The site on this target, a DUF6438 domain-containing protein from an Acidobacteriota bacterium, posed a problem of mixed chemistry. Hydrophobic side chains from helices and strands lay close to lysines, a glutamate and a partly polar loop, so an antibody Fv had to cover nonpolar surface while accommodating charged groups. Every structure and binding outcome described here was computed, and none was measured.

Target sequence: MAEVKIEIKRDGSSTGCIGCTAEYSASIDGNGIVNYEGYSGIRLKGKHTFSISVEQVKDLISDFKKINFFALEDKYIDKKLPNGMTQFVDHAVKITTTLTVVNKTKSVFNFYGAPKELDQLQEKIHGIIIKLQQND

Starting Fv: VH: QVQLQQWGAGLLKPSETLSLTCAVYGGSFINVRLSWIRQPPGKGLEWIGEIINNIFTNYNPSLKSRVTISVDTSKNQFSLKLSSVTAADTAVYYCARVRKLSEILFTYNWGQGTLVTVSS VL: DVVMTQSPLSLPVTPGEPASISCRSSQSLVQSNGNSNLDWYLQKPGQSPQLLIYLASTRASGVPDRFSGSGSGTDFTLKISRVEAEDVGVYYCMQMLHSPDTFGQGTKVEIK

A model of the two together, with the target as the first chain:
Amino acid sequence: MAEVKIEIKRDGSSTGCIGCTAEYSASIDGNGIVNYEGYSGIRLKGKHTFSISVEQVKDLISDFKKINFFALEDKYIDKKLPNGMTQFVDHAVKITTTLTVVNKTKSVFNFYGAPKELDQLQEKIHGIIIKLQQND
Amino acid sequence: QVQLQQWGAGLLKPSETLSLTCAVYGGSFINVRLSWIRQPPGKGLEWIGEIINNIFTNYNPSLKSRVTISVDTSKNQFSLKLSSVTAADTAVYYCARVRKLSEILFTYNWGQGTLVTVSS
Amino acid sequence: DVVMTQSPLSLPVTPGEPASISCRSSQSLVQSNGNSNLDWYLQKPGQSPQLLIYLASTRASGVPDRFSGSGSGTDFTLKISRVEAEDVGVYYCMQMLHSPDTFGQGTKVEIK
Repeated sequence: MAEVKIEIKRDGSSTGCIGCTAEYSASIDGNGIVNYEGYSGIRLKGKHTFSISVEQVKDLISDFKKINFFALEDKYIDKKLPNGMTQFVDHAVKITTTLTVVNKTKSVFNFYGAPKELDQLQEKIHGIIIKLQQND
Repeated sequence: QVQLQQWGAGLLKPSETLSLTCAVYGGSFINVRLSWIRQPPGKGLEWIGEIINNIFTNYNPSLKSRVTISVDTSKNQFSLKLSSVTAADTAVYYCARVRKLSEILFTYNWGQGTLVTVSS
Repeated sequence: DVVMTQSPLSLPVTPGEPASISCRSSQSLVQSNGNSNLDWYLQKPGQSPQLLIYLASTRASGVPDRFSGSGSGTDFTLKISRVEAEDVGVYYCMQMLHSPDTFGQGTKVEIK
């Protein structure tokens, strides 16, 4: 399998939203090995190793390609509205996504105002992580 | 031993499309970055873009509207197209390959270079 | 874009003497495994660039041990312990960690 690593750091601890307070980090490699560490607001705490299929990894990589991840901004902290105004929020989930392919890397910090395709990809990854915790 | 051999037309008129091809002899296309670099006469090196594992394409933002890098895996070749050339695109063009073997071991290969001159 | 700044840009040397070239990046080049993604190239007159050092300090195959690289993060140095006549040319540092890949301006080393 090609050299790839997907890393997620998710921090929902300051959201005030019940059910979205999860704080964890995870990495997924090209072989589908998932290294996870749960911190707070999530059922599994501490370090755990899981596995997903190579086909799931290929599907995620296709999503990173489709959104042109390497060309995204380094940070999304506000939203520009159609009327020219800037919208801010005080509380949202903070998600850092890092993609490494061979020896090139990109990290994107997403607090608010990211393209919806990035939001969707990050929630897809989150869904995978949550499902893995349900299967003991 | 991996070797890169490059070719393409060396003399262009303004507005034409630059087209170069690089063949990779004896090397894998797995865990590989394939790139094009150029050097105007008497000047420094400028990265044009790359394709990584035949999946991710990254271009220099200053050129991205005009540049296309593609791979033909059946021929072990990759190519550069640069549209709408001007005299400013006169340079020696290099293809290059970097392969990761491990966290501490990489192999690097460069083509011989092709001078492309855009007439006035 | 990561800006790579070399110093000096011109370096006249006497054969047998040491030489040192600095490269500074505008962003950290440290990878997740702790290595720094910093390459050094030599372009001899009329030739393609040739790799000297990768990962900041690893000599490429066939490169003499008078060449050494050091540094981590944002500050890097290439040293030549005893300059030889065939070492003349332009030296470039380069990073390929962050998109787009970027080169330093080059340091021209020549015999005085």

Binder residues carry the prefix H: or L: for the heavy or light chain, and target residues have no prefix. Numbering is sequential along each chain. The starting Fv served as the initial running best.

The first variant combined H:N58W and H:K100H. H:N58 in CDR-H2 had rested against F70, while H:K100 in CDR-H3 had touched V102 and formed a salt bridge with E3. The substitutions were predicted to compromise affinity severely. No reliable bound structure emerged, so crowding near F70 and loss of the charge pair remained only possible explanations.

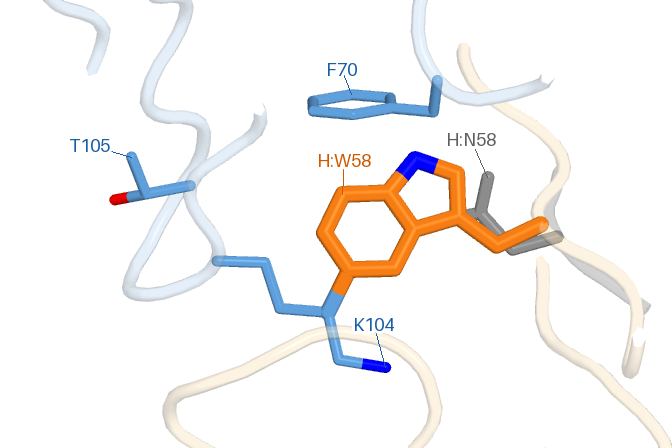
H:N58W is shown with F70, K104 and T105, with the old side chain gray, the new one orange and target residues blue. Each close-up shows one of several predicted models, with close polar atoms joined by dashes; a bond that most other predictions lack is treated as absent in the text.

The next variant carried H:N31D and H:F56Q. H:N31 in CDR-H1 had hydrogen-bonded to the E3 backbone, and H:F56 in CDR-H2 had sat among I61, F64, K65, F70, L99 and V101. In silico, the pair lowered affinity sharply. The complex could not be modelled with confidence. Glutamine probably suited the largely hydrophobic pocket poorly, and aspartate may have been repelled by E3.

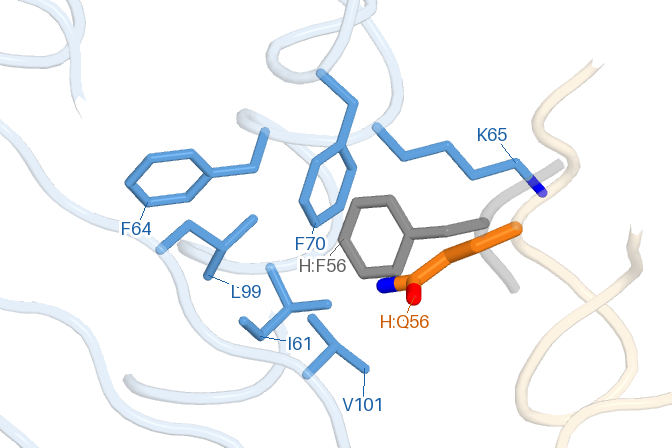
H:F56Q is overlaid on the earlier pose with I61, F64, K65, F70, L99 and V101.

H:I55Y in CDR-H2 and L:H98N in CDR-L3 altered peripheral residues: H:I55 had grazed I61 and K65, and L:H98 had grazed K104 and T105. The predicted outcome was a large loss of binding. H:Y55 lay against K65 and made a backbone hydrogen bond to it, while L:N98 only brushed K104. Contacts elsewhere with V102, N103 and K104 disappeared, suggesting a loosened hold on that segment.

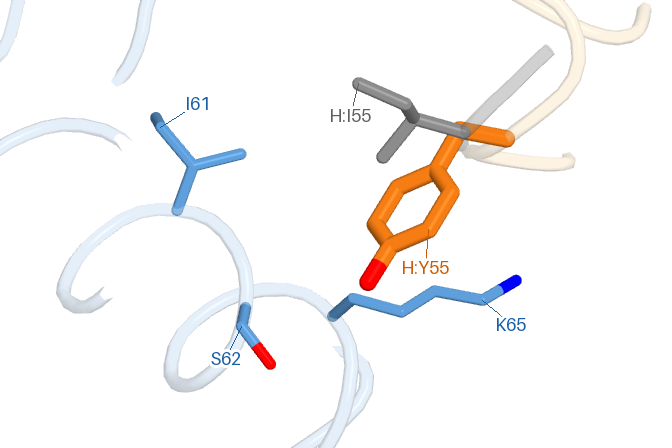
H:I55Y is shown with I61, S62 and K65.

H:F56Y added a hydroxyl to the ring in the hydrophobic pocket, and H:K100V replaced the lysine paired with E3. These substitutions compromised predicted affinity. H:Y56 hydrogen-bonded to the I61 backbone but lost F64, and H:V100 touched E3 and V102 without a salt bridge. The new hydrogen bond apparently did not repay the altered packing, the missing charge, or both.

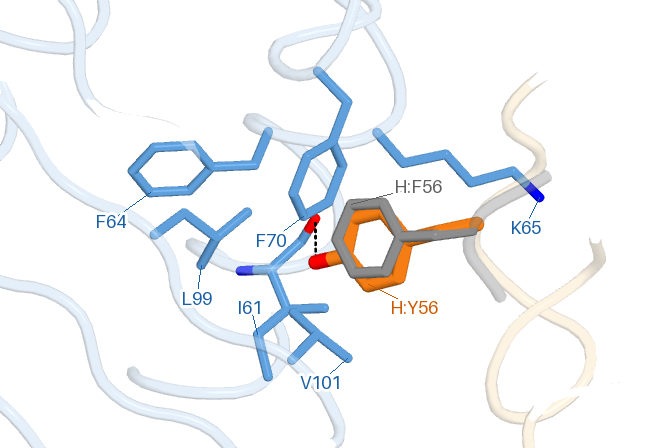
H:F56Y appears with I61, F64, K65, F70, L99 and V101.

H:F56L put a smaller hydrophobe at the same pocket position, while L:D101Q neutralized a CDR-L3 residue that had formed a salt bridge with K104. In silico, affinity fell steeply. No dependable binding geometry was found. Leucine may have underfilled the pocket, and an amide could not have supplied the carboxylate's charge, but these effects were not separable.

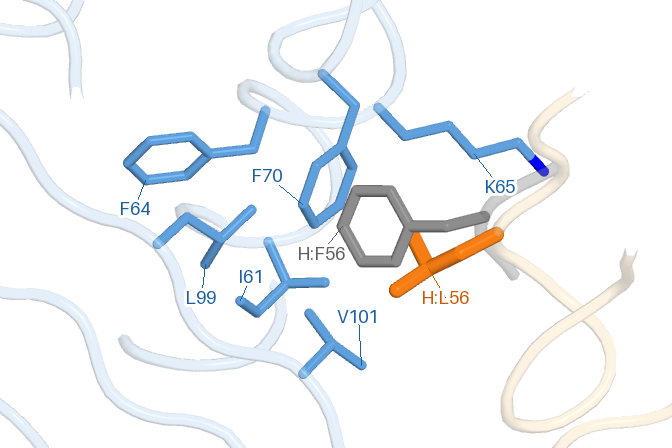
H:F56L is overlaid on the earlier pose with I61, F64, K65, F70, L99 and V101.

H:N58L was paired with H:I104T. H:N58 had touched F70, whereas H:I104 in CDR-H3 had made no persistent target contact. The computed outcome was a gain in binding, and this variant became the running best, with both substitutions carried forward. H:L58 reached both F70 and K104, H:I55 gained a backbone hydrogen bond to K65, and H:T104 still had no steady partner. Leucine plausibly suited the space between an aromatic ring and the aliphatic stem of a lysine, although an indirect contribution from H:T104 could not be excluded.

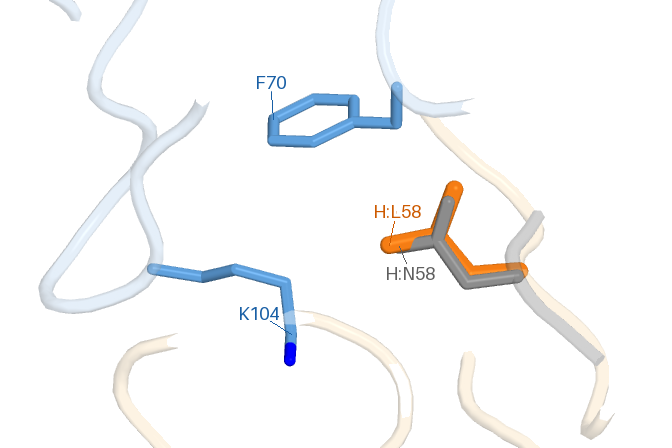
H:N58L is shown with F70 and K104.

On this background came H:R33W and H:N53L. H:R33 in CDR-H1 had hydrogen-bonded to N103 and lain against V102 and the like-charged K104; H:N53 in CDR-H2 had skimmed A2, V101 and V102. The substitutions were predicted to compromise affinity greatly. H:W33 contacted V102, N103 and K104, and H:L53 contacted V101 and V102. N103 lost its hydrogen bonds from the arginine and L:N37, though it gained one from L:Q31. The original polar arrangement may have been worth more than the added nonpolar contact.

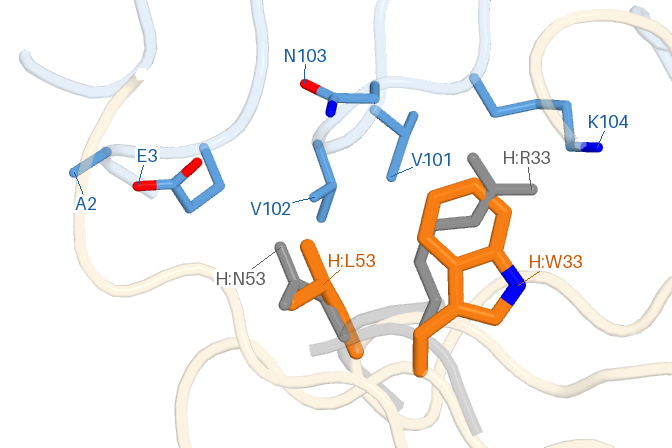
H:R33W and H:N53L appear with A2, E3 and V101 through K104.

H:N53W enlarged the same lightly engaged asparagine, and H:E103N removed a CDR-H3 carboxylate that had sat near the like-charged E3. In silico, the combination lowered affinity substantially. H:W53 reached M1, V4 and V101, H:N103 made no lasting contact, and L:N37 lost its bond to the target's N103 backbone. The bulky indole may have shifted the binder enough to outweigh any relief of repulsion.

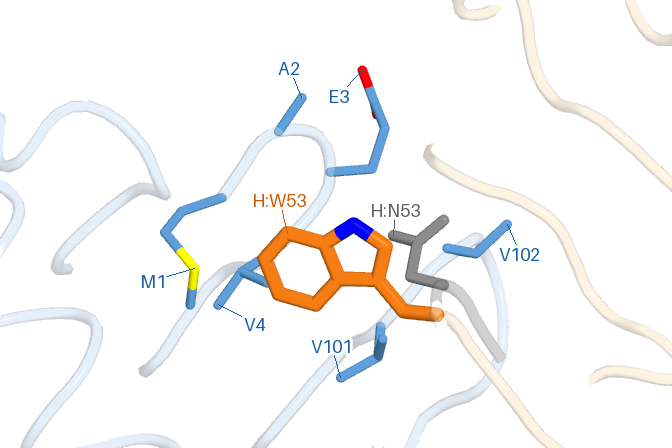
H:N53W is shown with M1 through V4, V101 and V102.

L:Q31D and L:D101Y replaced a CDR-L1 glutamine that had brushed N103 and the aspartate paired with K104. The modelled outcome was a large loss of binding. L:D31 had no stable target contact. L:Y101 lay against K104 and hydrogen-bonded to it, but that lysine lost its salt bridges with both L:D101 and H:E50. A neutral hydroxyl was probably a poor replacement for this acidic environment.

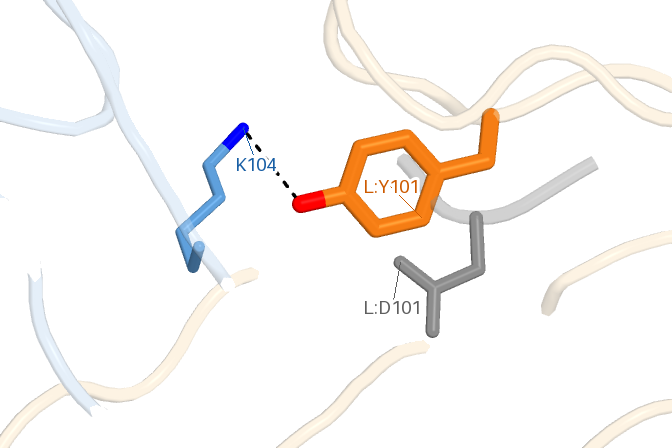
L:D101Y is shown with K104.

H:R33I and H:N53M exchanged the arginine bonded to N103 and the asparagine skimming A2, V101 and V102 for nonpolar residues. The pair severely compromised computed affinity. H:M53 spread across E3, V4, V101 and V102, but H:I33 retained only V102, and H:I52 lost its contact with that valine. Isoleucine likely lacked the reach and hydrogen-bond donors that this loop favored.

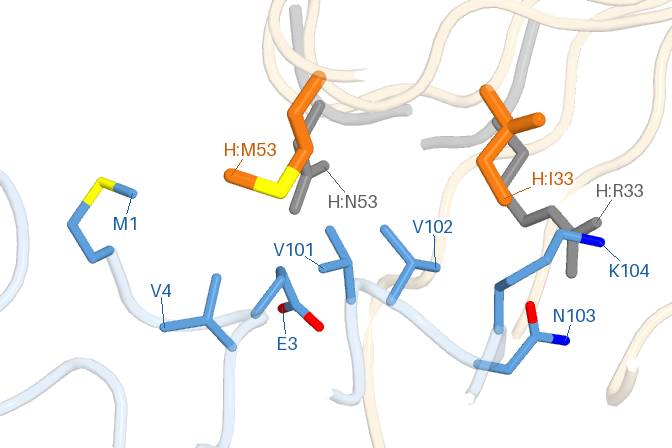
H:N53M and H:R33I appear with M1, E3, V4 and V101 through K104.

H:N31G removed a side chain that had rested on E3, and H:L58R put a positive charge where leucine had touched F70 and K104. In silico, affinity dropped far below that of the running best. No credible complex was obtained. Repulsion between arginine and K104 was one possible cause, and a more flexible CDR-H1 was another.

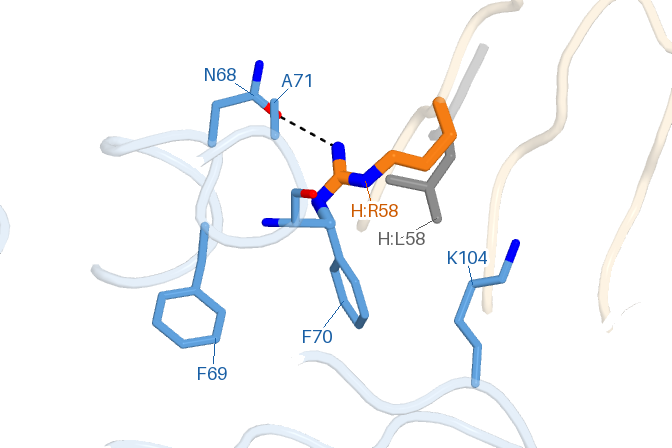
H:L58R is shown with N68, F69, F70, A71 and K104.

H:I55E replaced the isoleucine that now lay against K65, and H:L58N restored asparagine in place of the leucine touching F70 and K104. The predicted outcome was a major loss of binding. H:E55 only grazed I61 and K65, forming no salt bridge, and H:N58 kept F70 but not K104. The result was consistent with a preference for nonpolar side chains here, even beside a target lysine.

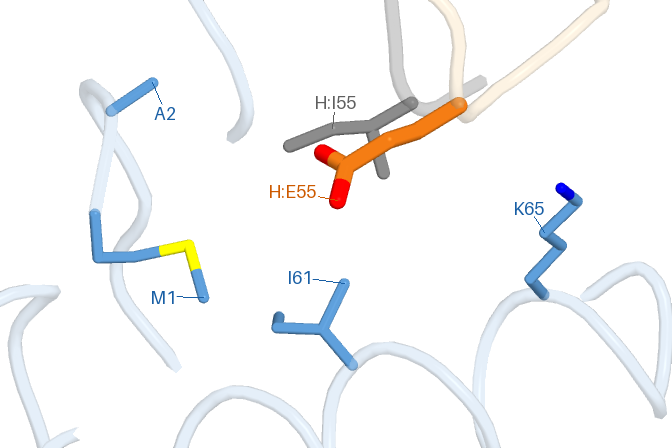
H:I55E appears with M1, A2, I61 and K65.

H:R33V and H:K100H shortened the basic residues that had bonded to N103 and E3, respectively. The substitutions were predicted to compromise affinity heavily. H:V33 still touched V102 and K104, and H:H100 still touched E3 and V102, but the hydrogen bond and salt bridge were gone. Simple contact seemed insufficient at these polar groups, and histidine, mostly neutral at physiological pH, was an unlikely substitute for lysine.

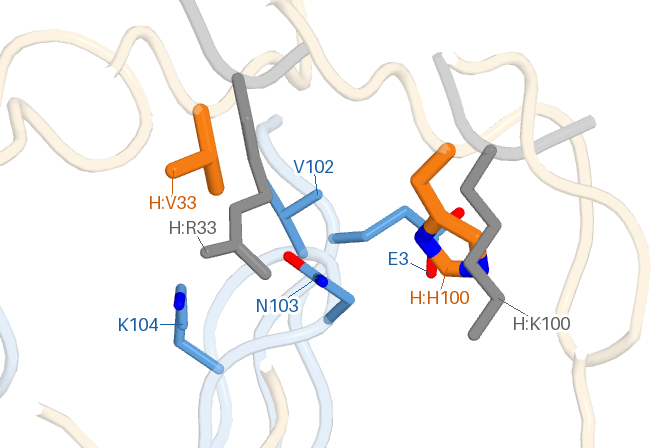
H:R33V and H:K100H are shown with E3, V102, N103 and K104.

H:I52Y and H:F56Y introduced tyrosines into CDR-H2, where H:I52 had nestled against V101, V102 and K104 and H:F56 had filled the hydrophobic pocket. In silico, they lowered affinity sharply. The binder could not be placed reliably. Both positions may have been too enclosed for larger, more polar side chains.

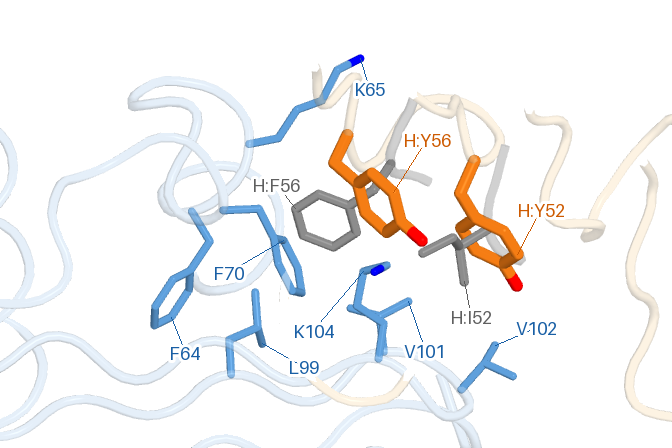
H:F56Y and H:I52Y appear with F64, K65, F70, L99, V101, V102 and K104.

H:E50F replaced the CDR-H2 glutamate paired with K104, and H:F106M replaced the CDR-H3 ring resting on N103. The computed outcome was a large loss of binding. No trustworthy structure was available to explain it, although removing an acidic partner of K104 had also accompanied the losses with L:D101Q and L:D101Y.

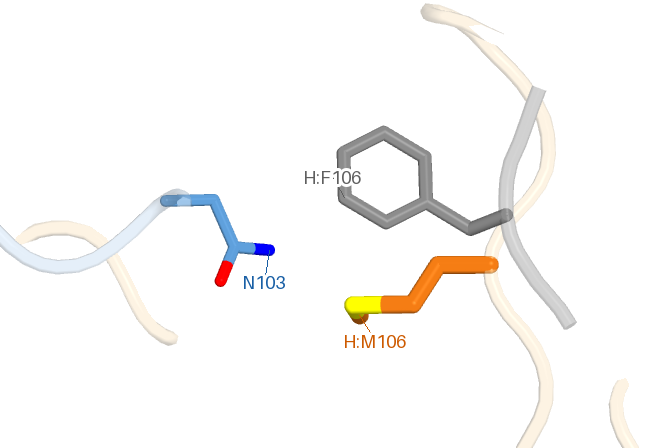
H:F106M is overlaid on the earlier pose with N103.

H:I30T was combined with L:H98Y. H:I30 in CDR-H1 had made no steady target contact, and L:H98 had only brushed K104 and T105. The substitutions boosted predicted affinity, and both entered the running best. L:Y98 settled against T105, while H:T30 remained unengaged. H:R33 now bonded to the backbone of V102 and N103, H:K100 traded its V102 contact for a hydrogen bond to N103, and H:I55 gained I61 while losing its bond to K65. Similar rearrangements had occurred in losing variants, so the tyrosine's fit against T105 was a likelier explanation, though it was not isolated from H:I30T.

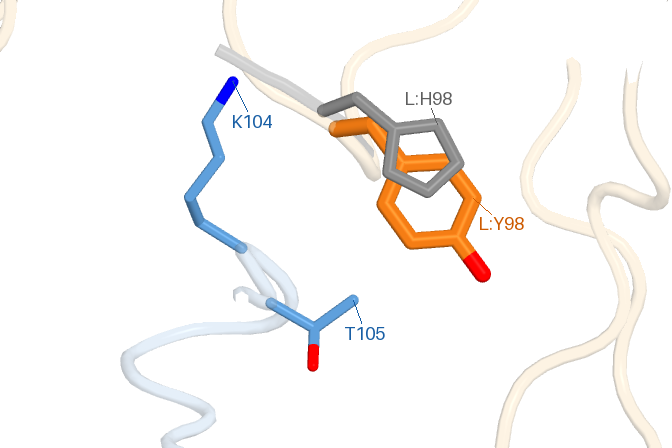
L:H98Y is shown with K104 and T105.

This variant was the best overall. It carried H:I30T, H:N58L, H:I104T and L:H98Y, had a confidently modelled interface, and was predicted to bind far better than the starting Fv.

Final Fv: VH: QVQLQQWGAGLLKPSETLSLTCAVYGGSFTNVRLSWIRQPPGKGLEWIGEIINNIFTLYNPSLKSRVTISVDTSKNQFSLKLSSVTAADTAVYYCARVRKLSETLFTYNWGQGTLVTVSS VL: DVVMTQSPLSLPVTPGEPASISCRSSQSLVQSNGNSNLDWYLQKPGQSPQLLIYLASTRASGVPDRFSGSGSGTDFTLKISRVEAEDVGVYYCMQMLYSPDTFGQGTKVEIK

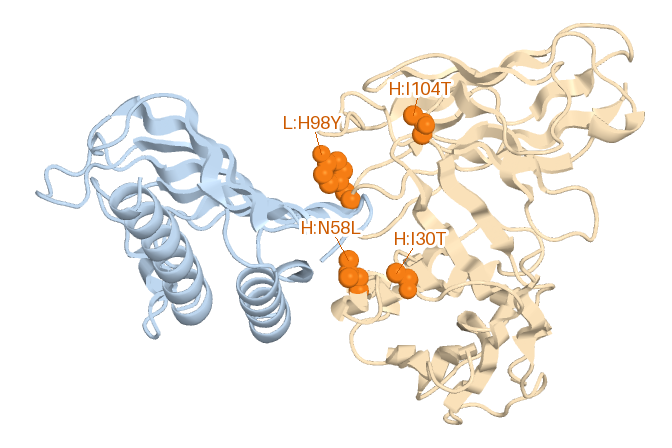
The whole final complex is shown with the target pale blue, the binder pale orange and side chains differing from the start as orange spheres.

Because substitutions always came in pairs, the preferences of single positions remained inferences. The predictions favored a nonpolar CDR-H2 face: phenylalanine at H:56 in the pocket around F64, F70 and L99, isoleucines at H:52 and H:55, and leucine at H:58 against F70 and K104. Beside it, they favored acidic H:E50 and L:D101 around K104, a long hydrogen-bond donor at H:33 for V102 and N103, and lysine at H:100 opposite E3. At the rim, the favored design held T105 through the L:L97 backbone and a tyrosine at L:98. The predictions disfavored variants that removed these charged partners, replaced the pocket phenylalanine, put larger hydrophobes at H:53, or brought aromatic or charged residues to H:55 or H:58. The favored route was to preserve the pocket and the salt bridges while adding modest packing at their edges.